The target, a peptidylprolyl isomerase from Emiliania huxleyi: GATADTGSRVSVHYQGRLADGTVFDSSRREDGSVSPFSYTVGAGQGIRGWEQGIAGMQVGEVRRLTIPPALGYGEKGAGNVPPNATLIYDVELVRI

The starting binder, an antibody Fv: VH: QVQLVQSGAEVKKPGASVKVSCRASGYTFLDHAISWVRQAPGQGLEWMGWINPDTGGTDYSQKLQGRVTMTTDTSTNTVYMELRTLQSDDTAVYYCARLSDGPPFYPEEETKDVWGQGTTVTVSS VL: DVVMTQSPLSLPVTLGQPASISCRSSQSVDDDDGNKWLNWFQQGPGQSPRRLIYKASNRLSGVPDRFSGSGSGTDFTLKISRVEAEDVGVYYCMQTLHKPPTFGGGTKVEIK

The predicted pose of the binder on its target:
Amino acid sequence: GATADTGSRVSVHYQGRLADGTVFDSSRREDGSVSPFSYTVGAGQGIRGWEQGIAGMQVGEVRRLTIPPALGYGEKGAGNVPPNATLIYDVELVRI
Amino acid sequence: QVQLVQSGAEVKKPGASVKVSCRASGYTFLDHAISWVRQAPGQGLEWMGWINPDTGGTDYSQKLQGRVTMTTDTSTNTVYMELRTLQSDDTAVYYCARLSDGPPFYPEEETKDVWGQGTTVTVSS
Amino acid sequence: DVVMTQSPLSLPVTLGQPASISCRSSQSVDDDDGNKWLNWFQQGPGQSPRRLIYKASNRLSGVPDRFSGSGSGTDFTLKISRVEAEDVGVYYCMQTLHKPPTFGGGTKVEIK
Repeated sequence: GATADTGSRVSVHYQGRLADGTVFDSSRREDGSVSPFSYTVGAGQGIRGWEQGIAGMQVGEVRRLTIPPALGYGEKGAGNVPPNATLIYDVELVRI
Repeated sequence: QVQLVQSGAEVKKPGASVKVSCRASGYTFLDHAISWVRQAPGQGLEWMGWINPDTGGTDYSQKLQGRVTMTTDTSTNTVYMELRTLQSDDTAVYYCARLSDGPPFYPEEETKDVWGQGTTVTVSS
Repeated sequence: DVVMTQSPLSLPVTLGQPASISCRSSQSVDDDDGNKWLNWFQQGPGQSPRRLIYKASNRLSGVPDRFSGSGSGTDFTLKISRVEAEDVGVYYCMQTLHKPPTFGGGTKVEIK
């Protein structure tokens, strides 16, 4: 299938978890609504670990990303993500 | 304060190259891509491409493919745009910009657009 | 490339009166998820461009609420409910769905 290269406009489904399994974000909401995340690969819209980790994905592929804090939200954290958190994302490339 | 500061105006002859610098400050340089947009006299804006300083990845407009190269120097938080084989219709103001398509993973203050002041490049024989 | 056609090219407006700018794209800029990848930029005299609206209708922080965007598919509108002196400049639409991103030709707003 088509490949998510630099400059591709993509839509993904994802779920982000902390090391303890706590889900901190998901494209599938608790009310049953589904909201794929759309963005341009490499354009700096995602955290660095995400941008590095999704490179080369093909449509239909599911990939697990383990993102160290230095490539995630660092010592500050963000929202539901505590300081110095390792992030585990499951990402499905839905379309290009 | 987030800023993009560009190098000064250039006058070039057809066939020459120009390299415009864009120095970023006030934010984490590796977190965001830098785009280049140019504006010929009396004309609208034209997207040229962007570079991701973290990965080194680039995406150039097809019209300019083969003539444009974007690079970074992470030690000085600077992006360079080089345009080769200049023609008179390359005369324009060249802008660097940190652009966003909407809310990303980062806080709102890091997703605001930032534009350089522009660099006038004049190509004349 | 996706061609973005703006009208009018020049728009003289009396202070305090509304202004409306049209942008038409040669292909739909709606994605399969319903996002409308249409932006509006403002460029004052001698200034760098400034984005006002993203995803067709969302104002960026600091943009006055007299600016509003609407539209879908290939047909988009920027409205200024009451033009003020600082609104003078050239307005550009820009699509970012299709590669390469492309801008409209601009609409010059001036006070008559």

The site centered on the target's Gly42–Ile47 loop, flanked by helical Arg48 and Trp50 and by strands carrying Arg9, Phe37, Ser38 and Arg95. The heavy chain covered the loop and its surroundings, while the light chain lay against the strands. Numbering runs sequentially along each chain. All structures and binding outcomes here were computed, not measured.

## Step 1: heavy-chain 57 and 105

The binder bearing heavy-chain Gly57→Ala/Phe105→Val was predicted to stick far worse than the starting design. Phe105, in CDR-H3, had rested against target Phe37, Gly46 and Trp50, while Gly57, in CDR-H2, grazed target Thr6. The variant could not be placed reliably. Losing the ring plausibly hurt, but the two changes could not be separated.

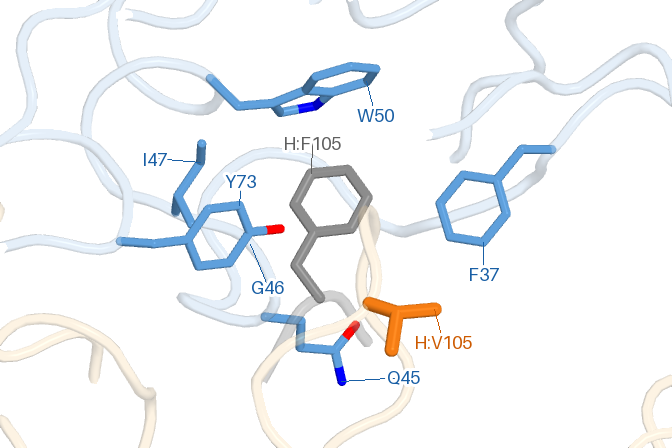
Heavy-chain Phe105→Val near target Phe37, Gly46 and Trp50, with the old side chain gray, the new one orange and target residues blue. The close-ups each come from a single predicted structure, whose polar contacts are dashed; only those that persist from model to model count as bonds in the text.

## Step 2: heavy-chain 100

Heavy-chain Ser100→Val rendered the binder more potent in the predictions and was carried forward. This CDR-H3 serine had no consistent contact, and valine only brushed target Gln45. Elsewhere, the heavy-chain Leu99 backbone gained a hydrogen bond to Gln45, heavy-chain Pro104 met target Tyr14, and light-chain Asn35 bonded to target Ser38, although heavy-chain Asp101 lost its salt bridge to target Arg9. The branched side chain may have helped by reseating the loop.

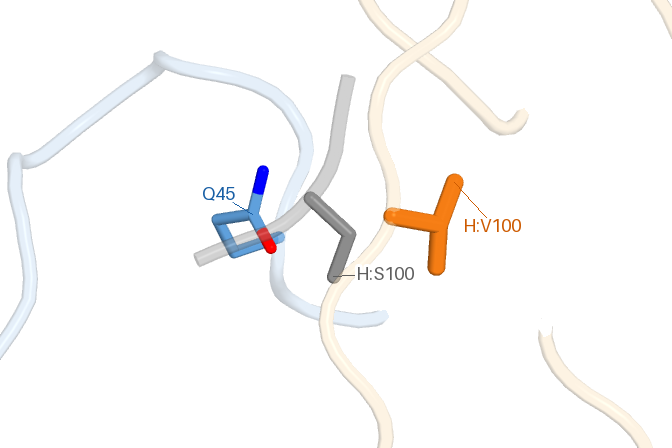
Heavy-chain Ser100→Val beside target Gln45, with the old binder overlaid on the new pose.

## Step 3: heavy-chain 106

Modeling suggested that, upon heavy-chain Tyr106→Thr, the binder lost much of its affinity. The CDR-H3 tyrosine had leaned on target Tyr73, and no trustworthy complex emerged without it. Threonine was probably too short to replace that aromatic surface.

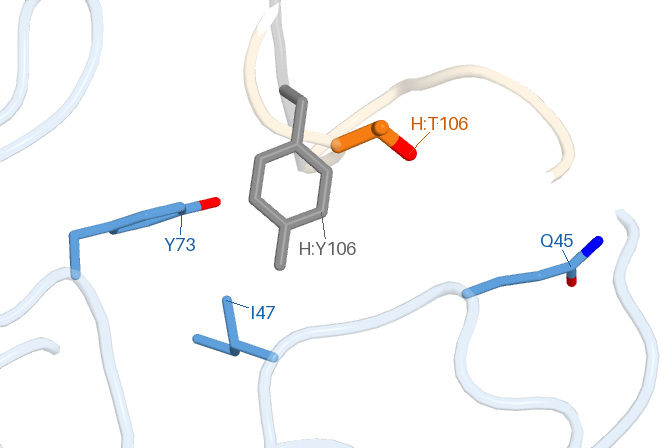
Heavy-chain Tyr106→Thr near target Gln45, Ile47 and Tyr73.

## Step 4: position 31 of both chains

With heavy-chain Asp31→Gln/light-chain Asp31→Asn, the binder was expected to hold less well than the best design so far. Both CDR1 aspartates had only skimmed the target, whereas glutamine packed against target Arg48 and asparagine hydrogen-bonded to target Ser38. However, heavy-chain Asp54 lost its packing with Arg48 and light-chain Asn35 its bond to Ser38, so the newcomers may merely have displaced existing partners.

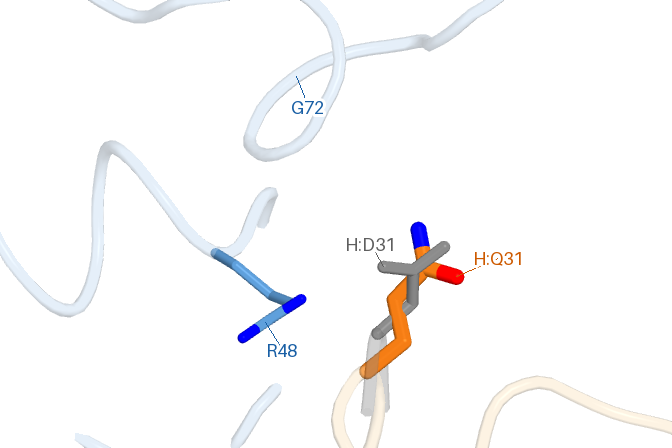
Heavy-chain Asp31→Gln with target Arg48 and Gly72.

## Step 5: heavy-chain 57

Heavy-chain Gly57→Gln made the binder far less potent in the model. Glycine had sat just within reach of target Thr6, and the variant had no dependable pose. This part of CDR-H2 may lack room for a side chain or need glycine's backbone freedom, which could also have mattered in step 1.

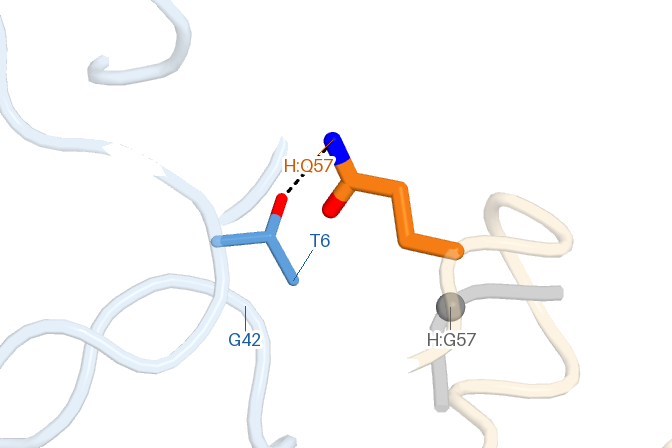
Heavy-chain Gly57→Gln near target Thr6 and Gly42.

## Step 6: heavy-chain 30 and 104

Upon heavy-chain Leu30→Asp/Pro104→Ile, computed affinity fell sharply. Leu30, in CDR-H1, had lain against target Arg48, and Pro104, in CDR-H3, against target Tyr14 and Phe37. No convincing complex remained, despite the acid offered to Arg48. Lost nonpolar packing or a looser loop could each have been responsible.

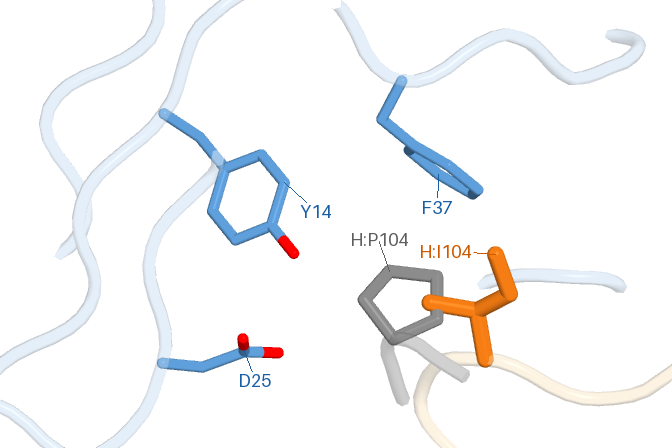
Heavy-chain Pro104→Ile with target Tyr14, Asp25 and Phe37.

## Step 7: light-chain 37

The binder carrying light-chain Trp37→Tyr was predicted to stick far worse than the best design so far. The CDR-L1 tryptophan had spanned target Arg9, Ser38 and Tyr39, but tyrosine kept only Ser38. It hydrogen-bonded there, while light-chain Asp33 and Asn35 lost their own bonds to that serine. The broad indole apparently supported the surrounding polar network.

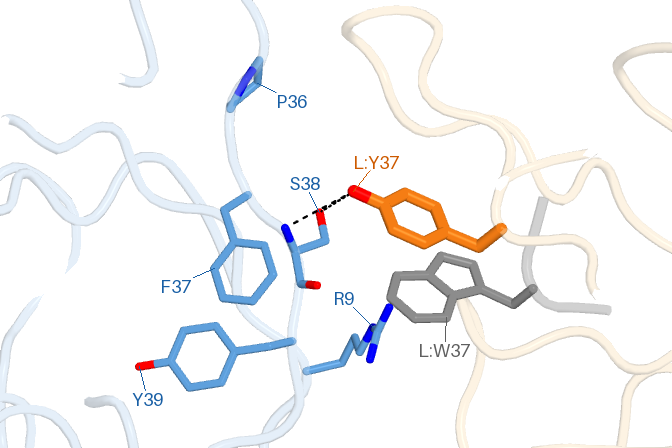
Light-chain Trp37→Tyr against target Arg9, Ser38 and Tyr39.

## Step 8: heavy-chain 105

Heavy-chain Phe105→Leu left the binder much less potent by prediction. Phenylalanine had nestled among target Phe37, Gln45, Gly46, Ile47 and Trp50, its backbone hydrogen-bonded to target Tyr73. Leucine gave no reliable pose, suggesting that this pocket required reach and shape as well as hydrophobicity.

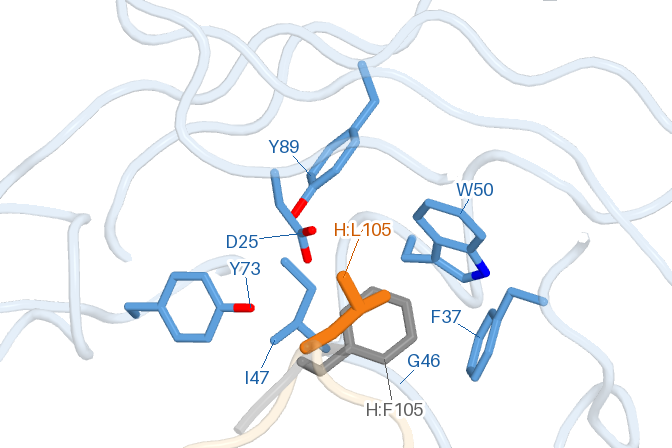
Heavy-chain Phe105→Leu among target Phe37, Ile47, Trp50 and Tyr73.

## Step 9: heavy-chain 105

Modeling indicated a large loss of affinity upon heavy-chain Phe105→Trp. Tryptophan kept most of the pocket contacts but missed target Ile47, and heavy-chain Pro104 came off target Tyr14. The bulkier ring may have fitted poorly, though these modest shifts hardly explained so large a drop.

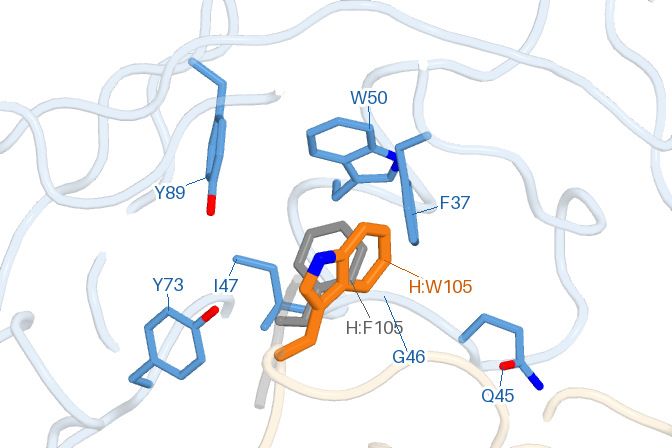
Heavy-chain Phe105→Trp among target Phe37, Gly46, Ile47 and Trp50.

## Step 10: light-chain 35

The binder bearing light-chain Asn35→Tyr was predicted to stick about as well as the best design so far, and the change was not kept. Asparagine's hydrogen bond to target Ser38 gave way to packing there and a bond to the target Pro36 backbone. Alongside some reshuffled CDR-H3 contacts, it looked like an even trade.

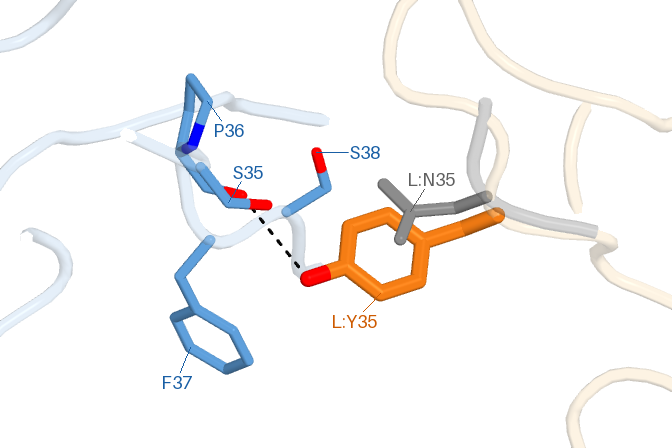
Light-chain Asn35→Tyr beside target Pro36 and Ser38.

## Step 11: light-chain 101

Light-chain Pro101→Tyr rendered the binder far more potent in the model and was carried forward. The CDR-L3 proline had made no lasting contact. Tyrosine just reached target Thr40, and light-chain Lys99 gained a hydrogen bond to the target Gly7 backbone. Replacing proline may have let the loop settle differently, but the contacts alone did not account for the size of the gain.

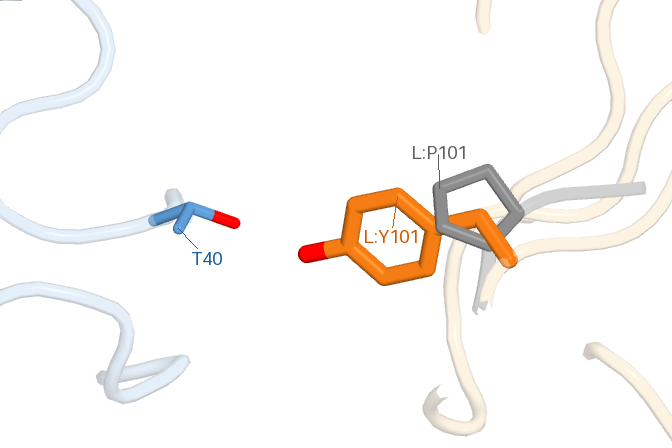
Light-chain Pro101→Tyr near target Thr40.

## Step 12: heavy-chain 105

Upon heavy-chain Phe105→Gln, the binder lost a great deal of predicted affinity. The backbone bond to target Tyr73 survived, but packing with target Phe37, Gly46, Ile47 and Trp50 vanished. New hydrogen bonds from heavy-chain Asp101 and Tyr106 to the target loop did not compensate, consistent with a polar amide being ill suited to a greasy pocket.

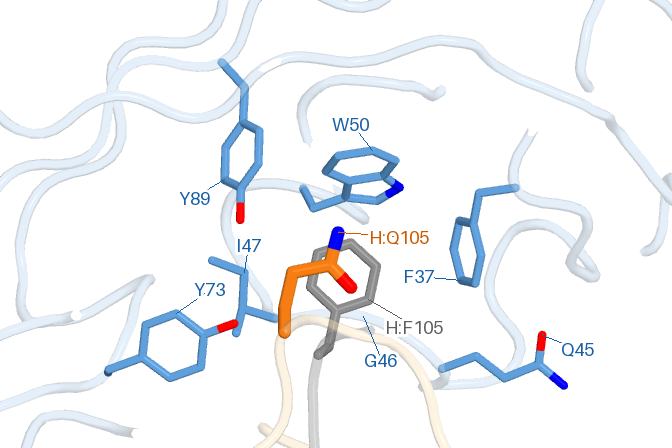
Heavy-chain Phe105→Gln among target Phe37, Ile47, Trp50 and Tyr73.

## Step 13: light-chain 97

With light-chain Leu97→Gln, the binder was expected to hold about as well as the best design so far, so leucine stayed. This CDR-L3 position went from packing against target Arg9 to hydrogen-bonding with it. Arginine offers both an aliphatic stem and a polar tip, and either kind of contact seemed to serve.

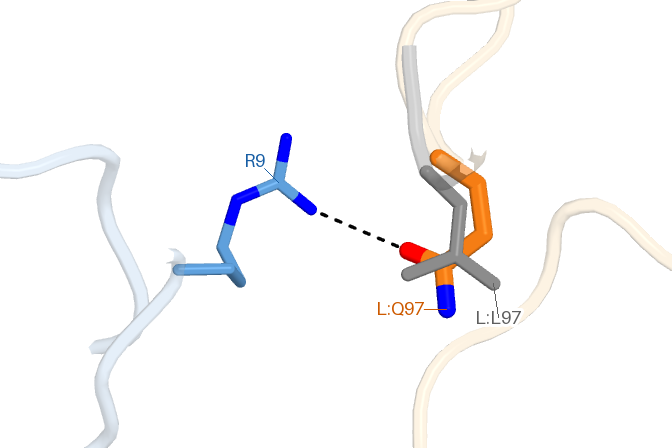
Light-chain Leu97→Gln beside target Arg9.

## Step 14: heavy-chain 102 and 103

Heavy-chain Gly102→Pro/Pro103→Gly raised the binder's computed potency, and both changes were kept. Gly102 had lacked a stable contact and Pro103 had grazed target Phe37, while their replacements each brushed target Gln45. The clearer gains lay elsewhere: heavy-chain Ala33 formed a backbone-to-backbone hydrogen bond with target Ala43, heavy-chain Phe105 reached target Tyr89, and heavy-chain Tyr106 settled against Gln45. Shifting the proline probably reshaped CDR-H3, though neither change could be credited alone.

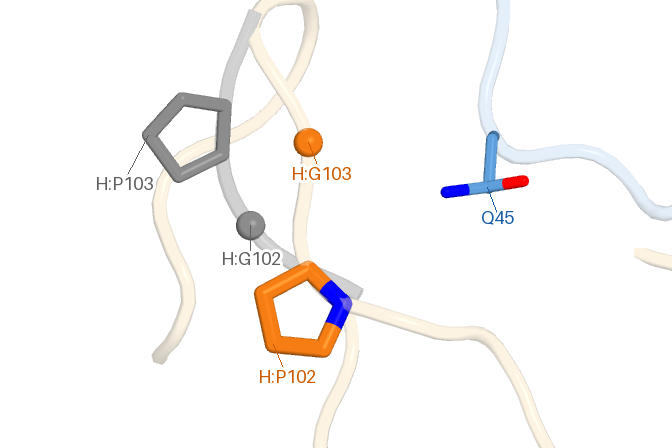
Heavy-chain Gly102→Pro/Pro103→Gly near target Gln45.

## Step 15: light-chain 35 and 37

Modeling suggested that, upon light-chain Asn35→Arg/Trp37→Phe, the binder lost affinity. Arginine exchanged the hydrogen bond to target Ser38 for packing and a bond to the target Pro36 backbone. Phenylalanine held target Arg9 but let go of Ser38, and light-chain Asp33 lost its bond to that serine. Steps 7 and 10 made the smaller ring the likelier cause, without proving it.

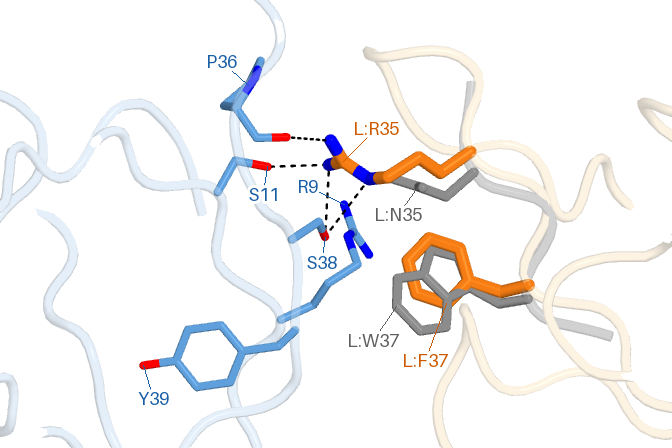
Light-chain Asn35→Arg/Trp37→Phe with target Arg9, Pro36 and Ser38.

## Step 16: heavy-chain 100

The binder bearing heavy-chain Val100→Tyr was predicted to stick about as well as the best design so far, and valine stayed. Tyrosine preserved valine's packing against target Gln45 and added a hydrogen bond to its backbone. The contacts that heavy-chain Ala33, Phe105 and Tyr106 had gained in step 14 disappeared, perhaps cancelling the benefit.

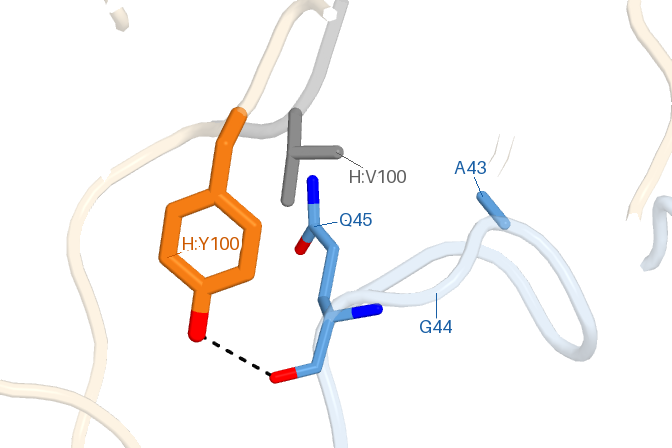
Heavy-chain Val100→Tyr beside target Ala43, Gly44 and Gln45.

## Step 17: heavy-chain 105

Heavy-chain Phe105→Met left predicted potency about the same and was not adopted. Methionine gave up target Gln45 but retained target Phe37, Gly46, Ile47, Trp50 and Tyr89, along with the backbone bond to Tyr73. Its long, flexible, nonpolar side chain may have fitted where branched leucine and bulky tryptophan struggled, although those were tried before the neighboring proline moved.

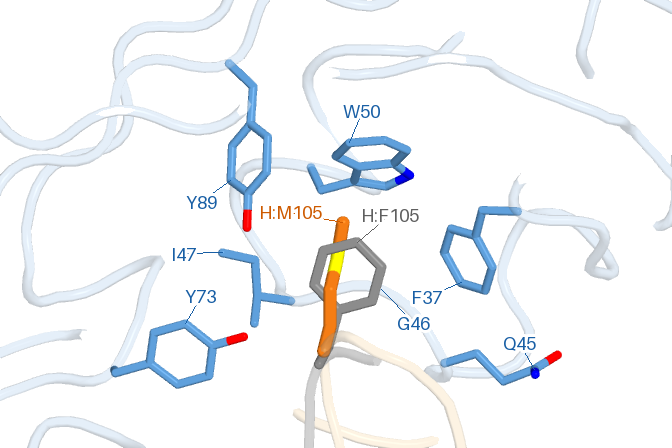
Heavy-chain Phe105→Met among target Phe37, Ile47, Trp50 and Tyr89.

## What the predictions favored

The best design came from step 14 and combined heavy-chain Ser100→Val/Gly102→Pro/Pro103→Gly with light-chain Pro101→Tyr. It had a confidently modeled interface and was predicted to bind far better than the start.

Its sequence: VH: QVQLVQSGAEVKKPGASVKVSCRASGYTFLDHAISWVRQAPGQGLEWMGWINPDTGGTDYSQKLQGRVTMTTDTSTNTVYMELRTLQSDDTAVYYCARLVDPGPFYPEEETKDVWGQGTTVTVSS VL: DVVMTQSPLSLPVTLGQPASISCRSSQSVDDDDGNKWLNWFQQGPGQSPRRLIYKASNRLSGVPDRFSGSGSGTDFTLKISRVEAEDVGVYYCMQTLHKPYTFGGGTKVEIK

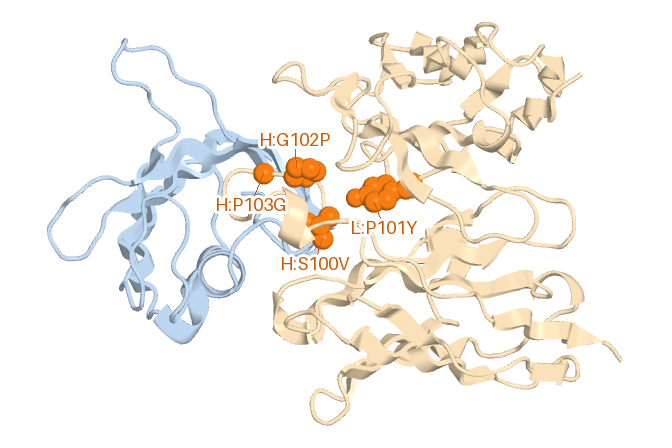
The whole final complex, with the target pale blue, the binder pale orange and side chains that differ from the start as orange spheres.

The predictions favored a nonpolar anchor at heavy-chain 105, phenylalanine or (in the final loop) methionine, in the pocket lined by target Phe37, Ile47, Trp50 and Tyr89, with heavy-chain Tyr106 alongside. On the strands, they favored the broad ring of light-chain Trp37 over target Arg9 and Ser38, beside light-chain Asp33, which bonded to target Ser11, Ser38 and Arg95. Heavy-chain Ala33, Trp50 and Asn52 held target Gly42 and Ala43, and heavy-chain Leu30 and Asp54 met target Arg48, though none of these was changed alone.

The predicted gains came from positions with little direct contact, probably through loop shape: valine at heavy-chain 100, Pro-Gly at heavy-chain 102–103 and tyrosine at light-chain 101. Light-chain 35 and 97 tolerated other chemistry, and a new hydrogen bond was no guarantee of improvement. The models argued against leucine, tryptophan or glutamine at heavy-chain 105, threonine at heavy-chain 106, a smaller ring at light-chain 37, and replacing heavy-chain Gly57.